Student: Which surface does this minibinder cover? The target is a PEBP-like protein from Clonostachys.

Target: MSQTPPGYKYSTDQALTVTVANAAVAPGSYVPIQTLSEPVASPGLDFSNISSTSAHVVVMLDLDPPLADEDRKYAPLLHWLTAIPSGVSSLAANDTTTEAIAPYVPPQPPAGSAPHRYVTLLLKDTRDKFSAPAGFEGPYEDLFARVNFDLDGFIKAGGFEIEAAHWFTTKPAE

Starting binder: MEGLSKEEKIELLKKANRAASRFFRRAYRRARRSGASEEILRRLKIALARFMTVFLQAYDDIENEQ

Structure prediction before any mutation:
């Protein structure tokens, strides 16, 4: 069973466990926006079913900004980019022990939008220490570094491999 | 921003976004180094998230101008 949205360019059968508000989120499920906004925190991640000998990179993307099927001109929007050291197979919710490369921004689909698909990819990194590939240095506090994020270029330039994934949908309040 | 072209508005937005982003990044890092509570660090992460949402909304508004 694929762990990415139907029709998405990338696919894997390997599940990444994503926890929001102290509960695991079922893959492909709808999550009410209120659950994602209080308490706000980067999700908890568990991938202990995957080899822990590699370092990893986590990438979270909104596939549907601004208006899903009607208009995806900002897709994909980078919501989170963080490196996980080799030997580590989980990350606590609201982790503040390390600084993300792109700080987590919770889903905020604009009013009037159909549901947006949010995908989280776990990428295998064969290097000792994360180093941003050329052209991907950020800073990712800059919105314009996140809009139309070049995921294909990022994966290719870094030599990353997709190892696990998760996705859910949410929509604006109302 | 009256009297500015769409391109000029986008350039002003980029400058404002970068200035505010540097402020929040520095504030978060200072708080961490000073041993701020996890609650304070969480609130700073939320503030950055809200700020970025506002700038995305502003960008969308400019791009949809006639």
């Amino acid at each position: 069973m694929s762990q990415t949205p139907p029709g998405y360019k990338y696919s894997t059968d390997q599940a990444l466990t994503v926890t929001v508000a102290n509960a695991a989120v079922a893959p492909g499920s709808y999550v009410p926006i209120q659950t994602l906004s209080e308490p706000v925190a980067s999700p908890g991640l568990d991938f202990s079913n995957i080899s822990s000998t590699s370092a990893h990179v986590v990438v979270m993307l909104d596939l549907d900004p601004p208006l899903a099927d009607e208009d995806r001109k900002y897709a994909p929007l980078l919501h989170w980019l963080t490196a996980i050291p080799s030997g580590v197979s989980s990350l606590a919710a609201n982790d503040t022990t390390t600084e993300a490369i792109a700080p987590y921004v919770p889903p905020q689909p604009p009013a009037g939008s159909a549901p947006h698909r949010y995908v989280t990819l776990l990428l295998k990194d064969t290097r000792d220490k994360f180093s941003a590939p050329a052209g991907f240095e950020g800073p990712y506090e800059d919105l314009f570094a996140r809009v139309n994020f070049d995921l294909d270029g990022f994966i290719k330039a870094g030599g990353f491999e997709i190892e696990a994934a998760h996705w859910f949908t949410t929509k604006p309040a109302e | 921003m009256e009297g500015l072209s769409k391109e000029e508005k986008i350039e002003l937005l980029k400058k404002a976004n970068r200035a505010a982003s540097r402020f929040f990044r520095r504030a978060y890092r200072r708080a961490r180094r000073s041993g701020a509570s996890e609650e304070i660090l969480r609130r700073l992460k939320i503030a950055l998230a809200r700020f970025m949402t506002v700038f995305l909304q502003a960008y969308d508004d400019i791009e949809n101008e006639q």

Tutor: Its two helices lie across mostly loops, including target N94 to Q108 and P139 to D142, plus helical L143 and F144. All structures and outcomes here are computed, with no experimental test.

Student: Binder S21 packs on target E141 and hydrogen-bonds to its backbone. Is S21V predicted to bind tighter, looser or the same?

Tutor: Looser. Valine keeps the packing but has no hydroxyl for that bond, which probably explains the loss.

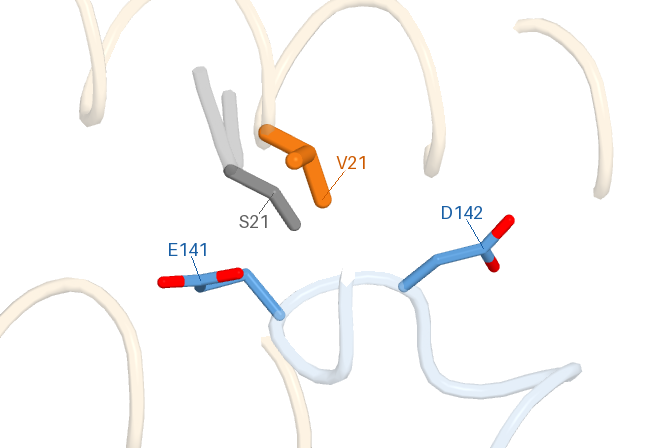
S21V beside target E141 and D142, with the old side chain gray, the new orange and target residues blue. Throughout, dashed lines are the polar contacts of just the one model drawn; the text goes by what most predictions agree on, which may be fewer bonds.

Student: M52 packs on target V105, E141, L143 and R146. Which is predicted to bind more tightly, M52Q or the parent?

Tutor: The parent. The mutant has no reliable pose, so I can only suspect that a polar amide suits this partly greasy spot poorly.

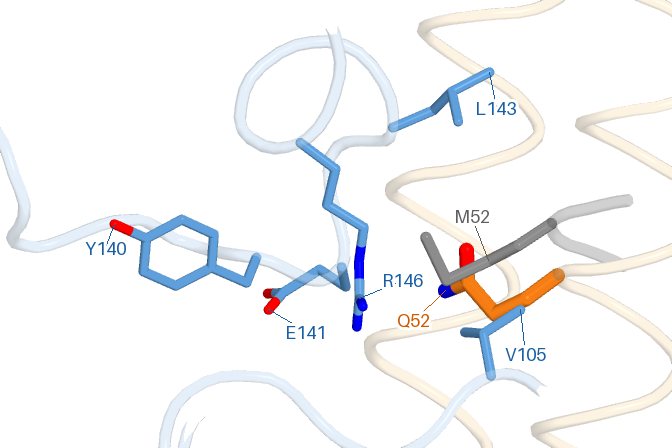
M52Q near target V105, E141, L143 and R146.

Student: Does M52A, trimming that same side chain, improve predicted binding?

Tutor: No, it worsens. Again the placement is uncertain, but alanine is plausibly too short to replace methionine's packing.

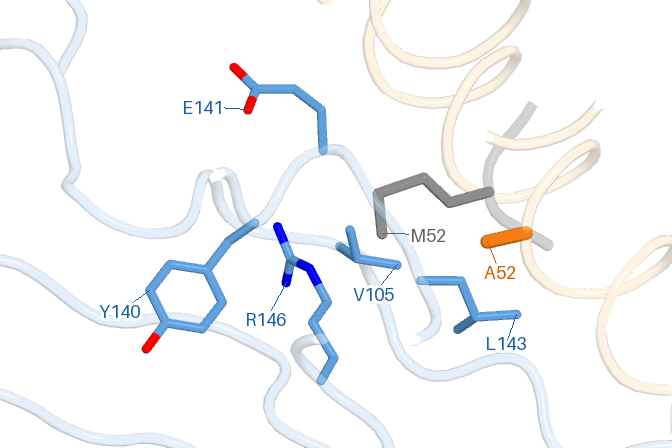
M52A near target V105, E141, L143 and R146.

Student: K14 rests against target F144. What is the predicted verdict on K14Y?

Tutor: About the same, so the parent stays. Tyrosine reaches target L143 as well, but the pose shifts and binder D60 loses target Y74, perhaps offsetting the gain.

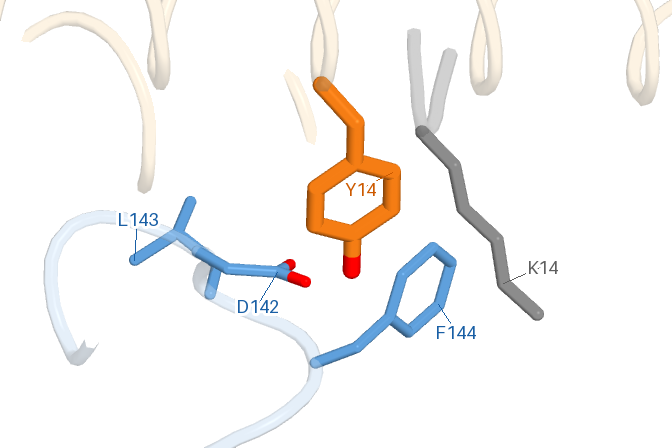
K14Y beside target L143 and F144.

Student: D60 packs on and hydrogen-bonds to target Y74. Between D60F and the parent, which do the predictions favor?

Tutor: D60F, which becomes the parent. The ring packs on target P66, Y74 and P110, and binder L56 gains target L77. This nonpolar patch apparently prefers an aromatic to a carboxylate.

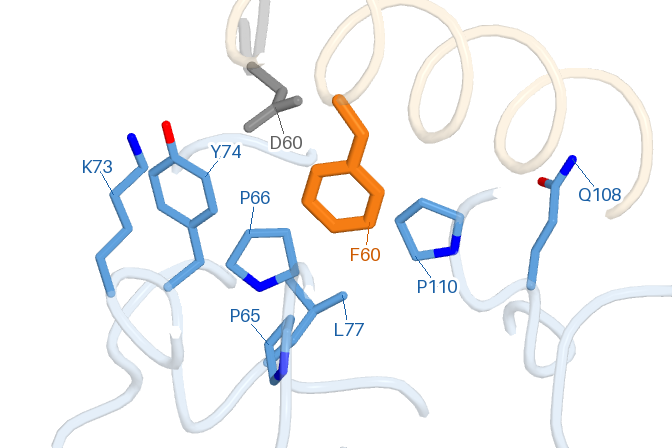
D60F among target P66, Y74, L77 and P110.

Student: R32 hydrogen-bonds to the backbone of target T96 and T97. Does R32E raise predicted affinity?

Tutor: No, it lowers it. Glutamate makes no lasting contact, likely because it is shorter and cannot donate hydrogen bonds to backbone carbonyls.

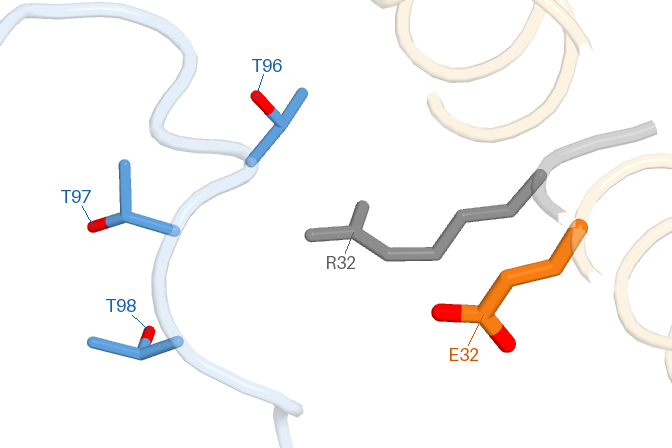
R32E near target T96 and T97.

Student: A49 grazes target V40, Y104 and P106, while Y59 packs on target Y74 and F144. How is A49L+Y59F expected to fare?

Tutor: Much like the parent, which we keep. Leucine packs on V40 and Y104, and phenylalanine retains tyrosine's partners. Weakened contacts around target T96 to E99 may cancel any benefit.

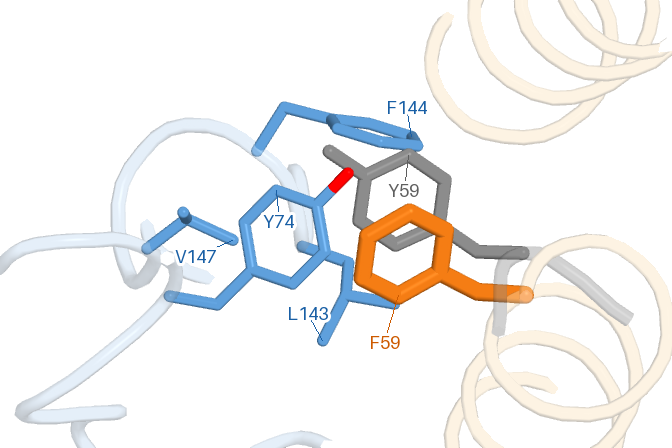
Y59F beside target Y74 and F144.

Student: L41 touches target T96, and F60 sits on target P66, Y74 and P110. Is L41A+F60W or the parent tighter in the predictions?

Tutor: Neither; they look equivalent, so nothing changes. Tryptophan adds target P65, L77 and a bond to the Q108 backbone, while alanine nearly loses T96. The effects might cancel, or both be small.

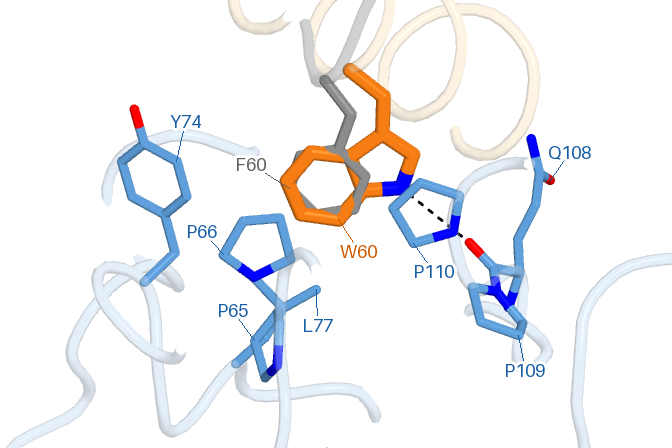
F60W among target P65, P66, Y74, L77 and Q108.

Student: V54 has no persistent target contact, and F55 only brushes target L143. Does V54K+F55L help predicted binding?

Tutor: No, it stays about level, and the parent stands. Leucine packs on L143 and lysine finds no partner, so the interface changes little.

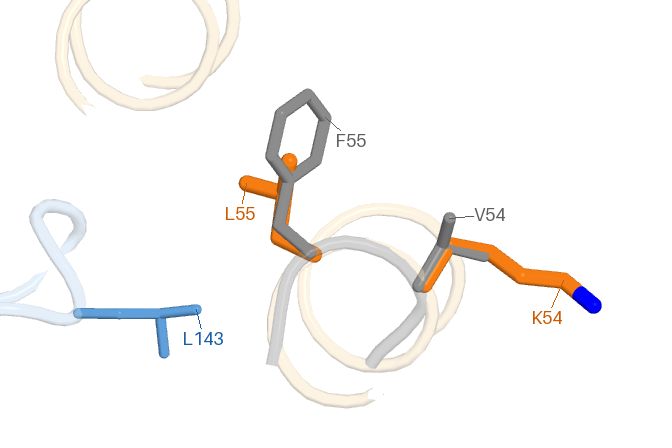
F55L and V54K with target L143.

Student: R18 forms a salt bridge with target D142, and A49 skims target V40, Y104 and P106. Your predicted verdict on R18K+A49N?

Tutor: Looser. Asparagine bonds to the V40 backbone and packs on V40 and Y104, but lysine loses D142. The missing bridge may be responsible, though the pair cannot prove it.

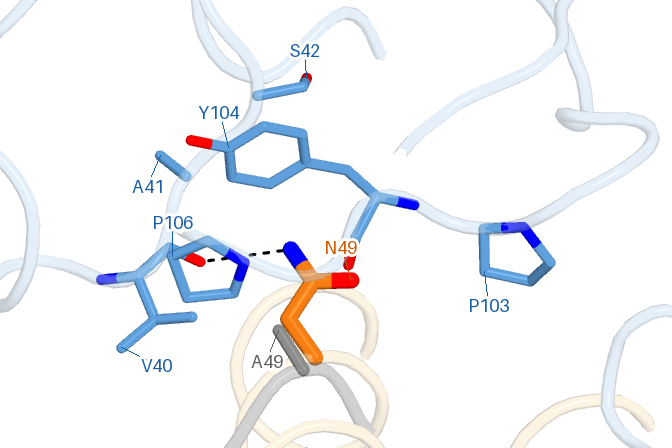
A49N near target V40, Y104 and P106.

Student: I46 makes only glancing contact with target V40 and N94. Which has higher predicted affinity, I46Q or the parent?

Tutor: I46Q, our new parent. Glutamine hydrogen-bonds to the V40 backbone, probably using an exposed polar group that isoleucine cannot satisfy.

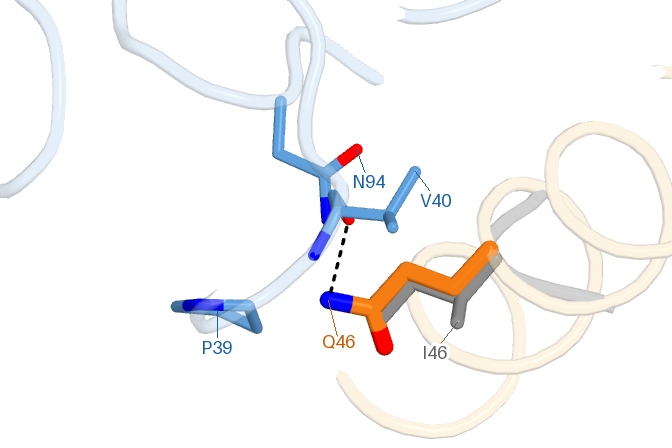
I46Q beside target V40 and N94.

Student: L56 packs on target L77. Is L56M expected to bind better?

Tutor: No, worse. Methionine keeps L77 and adds target L143, but hydrogen bonds from binder N17 and K45 disappear. Perhaps the longer chain nudges the helices out of place.

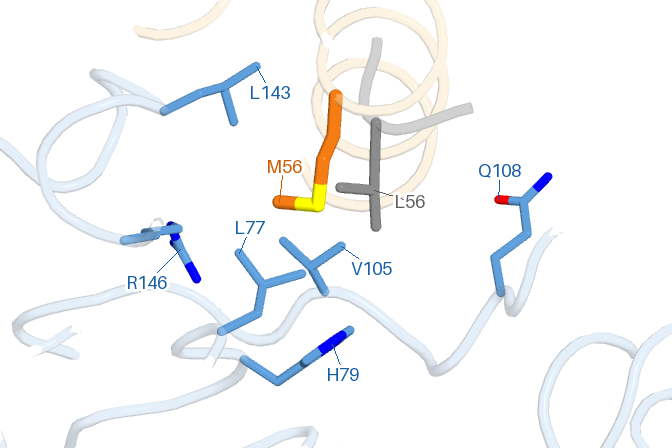
L56M between target L77 and L143.

Student: M52 still contacts target V105, E141, L143 and R146. What is the predicted verdict on M52Q in this parent?

Tutor: Looser. Glutamine keeps V105 and L143 and bonds to the E141 backbone, but loses R146, while binder R25 loses target A100 and P103. A hydrogen bond seemingly cannot replace methionine's nonpolar bulk.

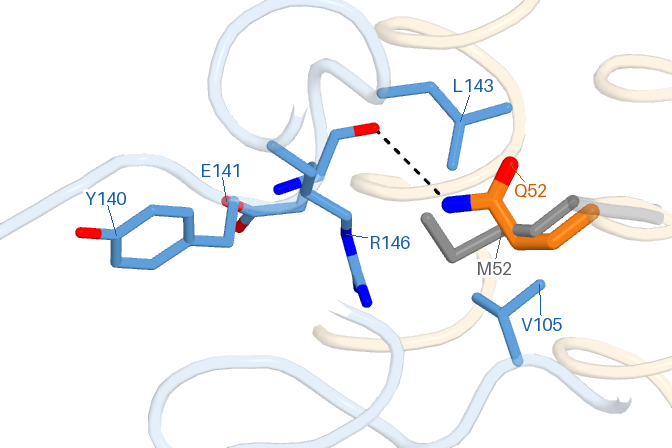
M52Q among target V105, E141, L143 and R146.

Student: N17 bonds to the backbone of target L143, and Q57 lightly touches target Q108 to P110. How does N17M+Q57Y compare with the parent?

Tutor: The parent is predicted to bind far more tightly. Methionine packs on L143 without the bond, and tyrosine packs on Q108. These contacts don't explain so large a drop or single out either mutation.

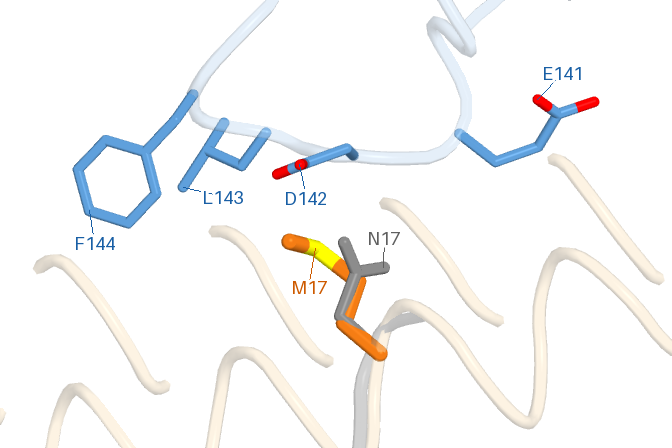
N17M near target E141, L143 and F144.

Student: S21 still bonds to the backbone of target E141. Does S21V improve predicted binding in this parent?

Tutor: No, it weakens it. Valine again packs without bonding, and binder M52 loses E141 too, suggesting that the small hydroxyl helps seat the binder.

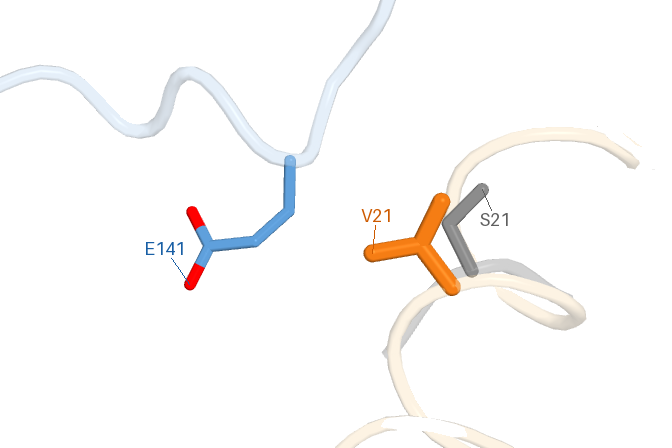
S21V beside target E141.

Student: L13 has no regular target partner, and R42 packs on target N94. Is L13W+R42F predicted tighter, looser or the same?

Tutor: Much looser. Tryptophan reaches target L143 and F144, and phenylalanine keeps N94, but binder N17 and R25 lose polar contacts. Added bulk may disturb the fit, though either mutation could be responsible.

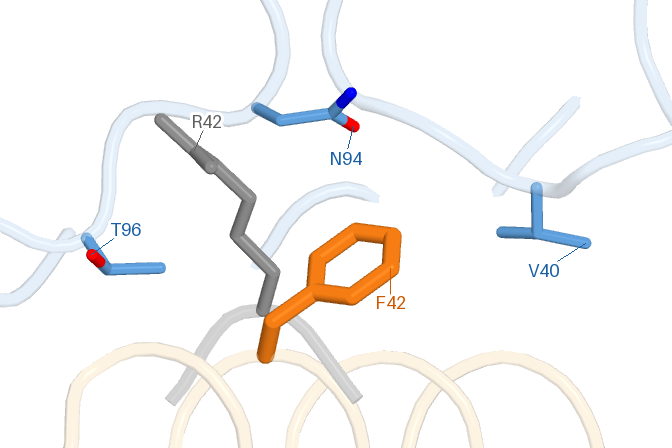
R42F near target N94 and T96.

Student: N17 packs on target L143 and bonds to its backbone; A49 hardly reaches target V40, Y104 and P106. Which do the predictions prefer, N17A+A49N or the parent?

Tutor: The mutant, so both mutations carry forward. Alanine packs on target E141, asparagine packs on Y104, and binder S21 gains a bond to E141. The helix may be resettling, and the N17 bond is apparently dispensable. Neither mutation can take sole credit.

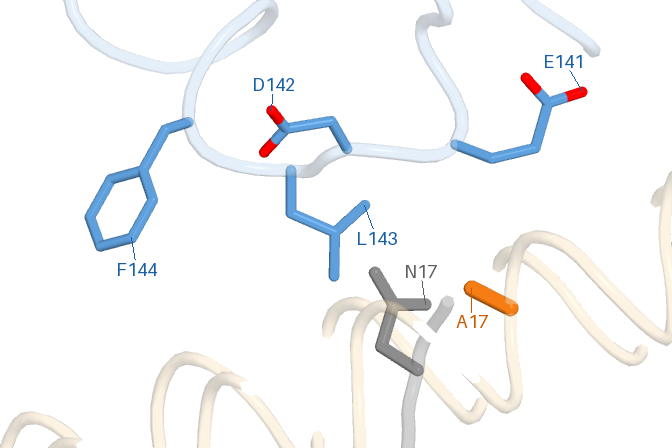
N17A near target E141, D142 and L143.

Student: T53 packs on target V105, P106 and Q108. Does T53S strengthen predicted binding?

Tutor: No, it is about unchanged, so threonine stays. Serine keeps P106 and hydrogen-bonds to Q108, possibly compensating for the lost V105 packing.

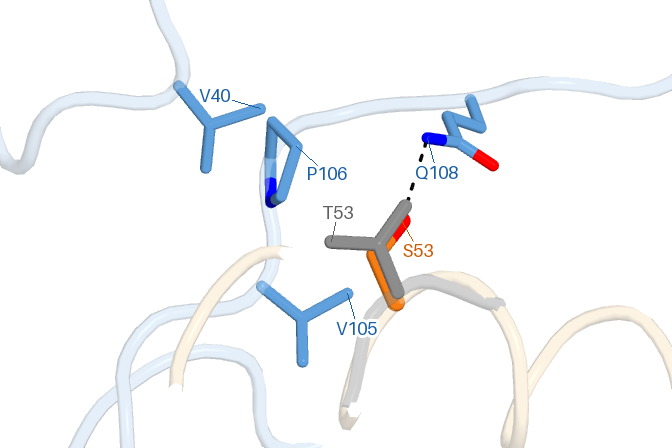
T53S beside target V105, P106 and Q108.

Student: F60 now packs on target Y74, L77 and V147. What is the predicted verdict on F60H?

Tutor: Looser. Histidine holds no stable contact, probably because its ring is too small and polar for this patch.

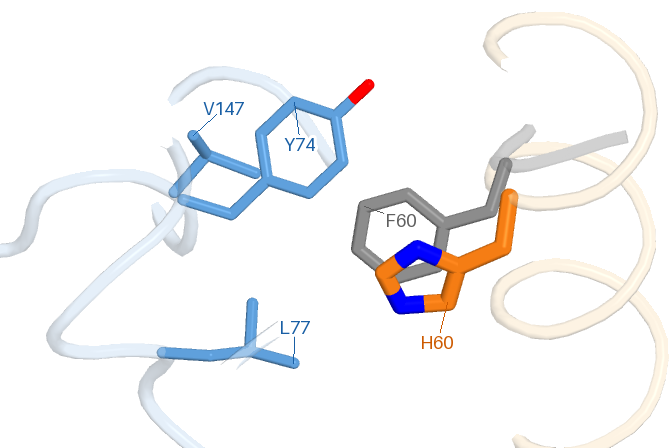
F60H near target Y74, L77 and V147.

Student: Which design is best overall?

Tutor: The one carrying N17A+I46Q+A49N+D60F. It is predicted to bind far better than the start, with a confidently modelled interface.

Final binder: MEGLSKEEKIELLKKAARAASRFFRRAYRRARRSGASEEILRRLKQALNRFMTVFLQAYFDIENEQ

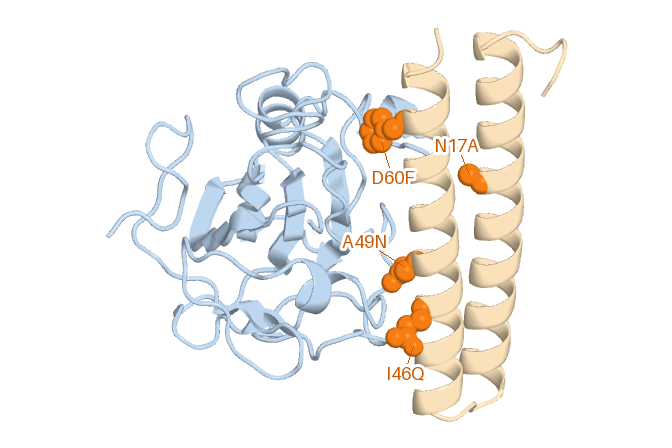
The final complex, with the target pale blue, the binder pale orange and side chains differing from the start as orange spheres.

Student: So what does this target want from a binder?

Tutor: The predictions favor nonpolar packing on the second helix: a large aromatic at binder position 60 against target Y74 and L77, methionine at 52, and leucine at 56 near target V105 and L143.

Around that, they favor well-matched polar groups: binder S21 for target E141, Q46 for the target V40 backbone, and R32 for the target T96 backbone. Binder A17 and N49 are supported only together, and keeping R18 looks prudent.

They disfavor valine at binder position 21, glutamate at 32, glutamine or alanine at 52, methionine at 56, and aspartate or histidine at 60. The bulky pairs N17M+Q57Y and L13W+R42F bring the largest predicted losses, so extra contact alone is a poor guide.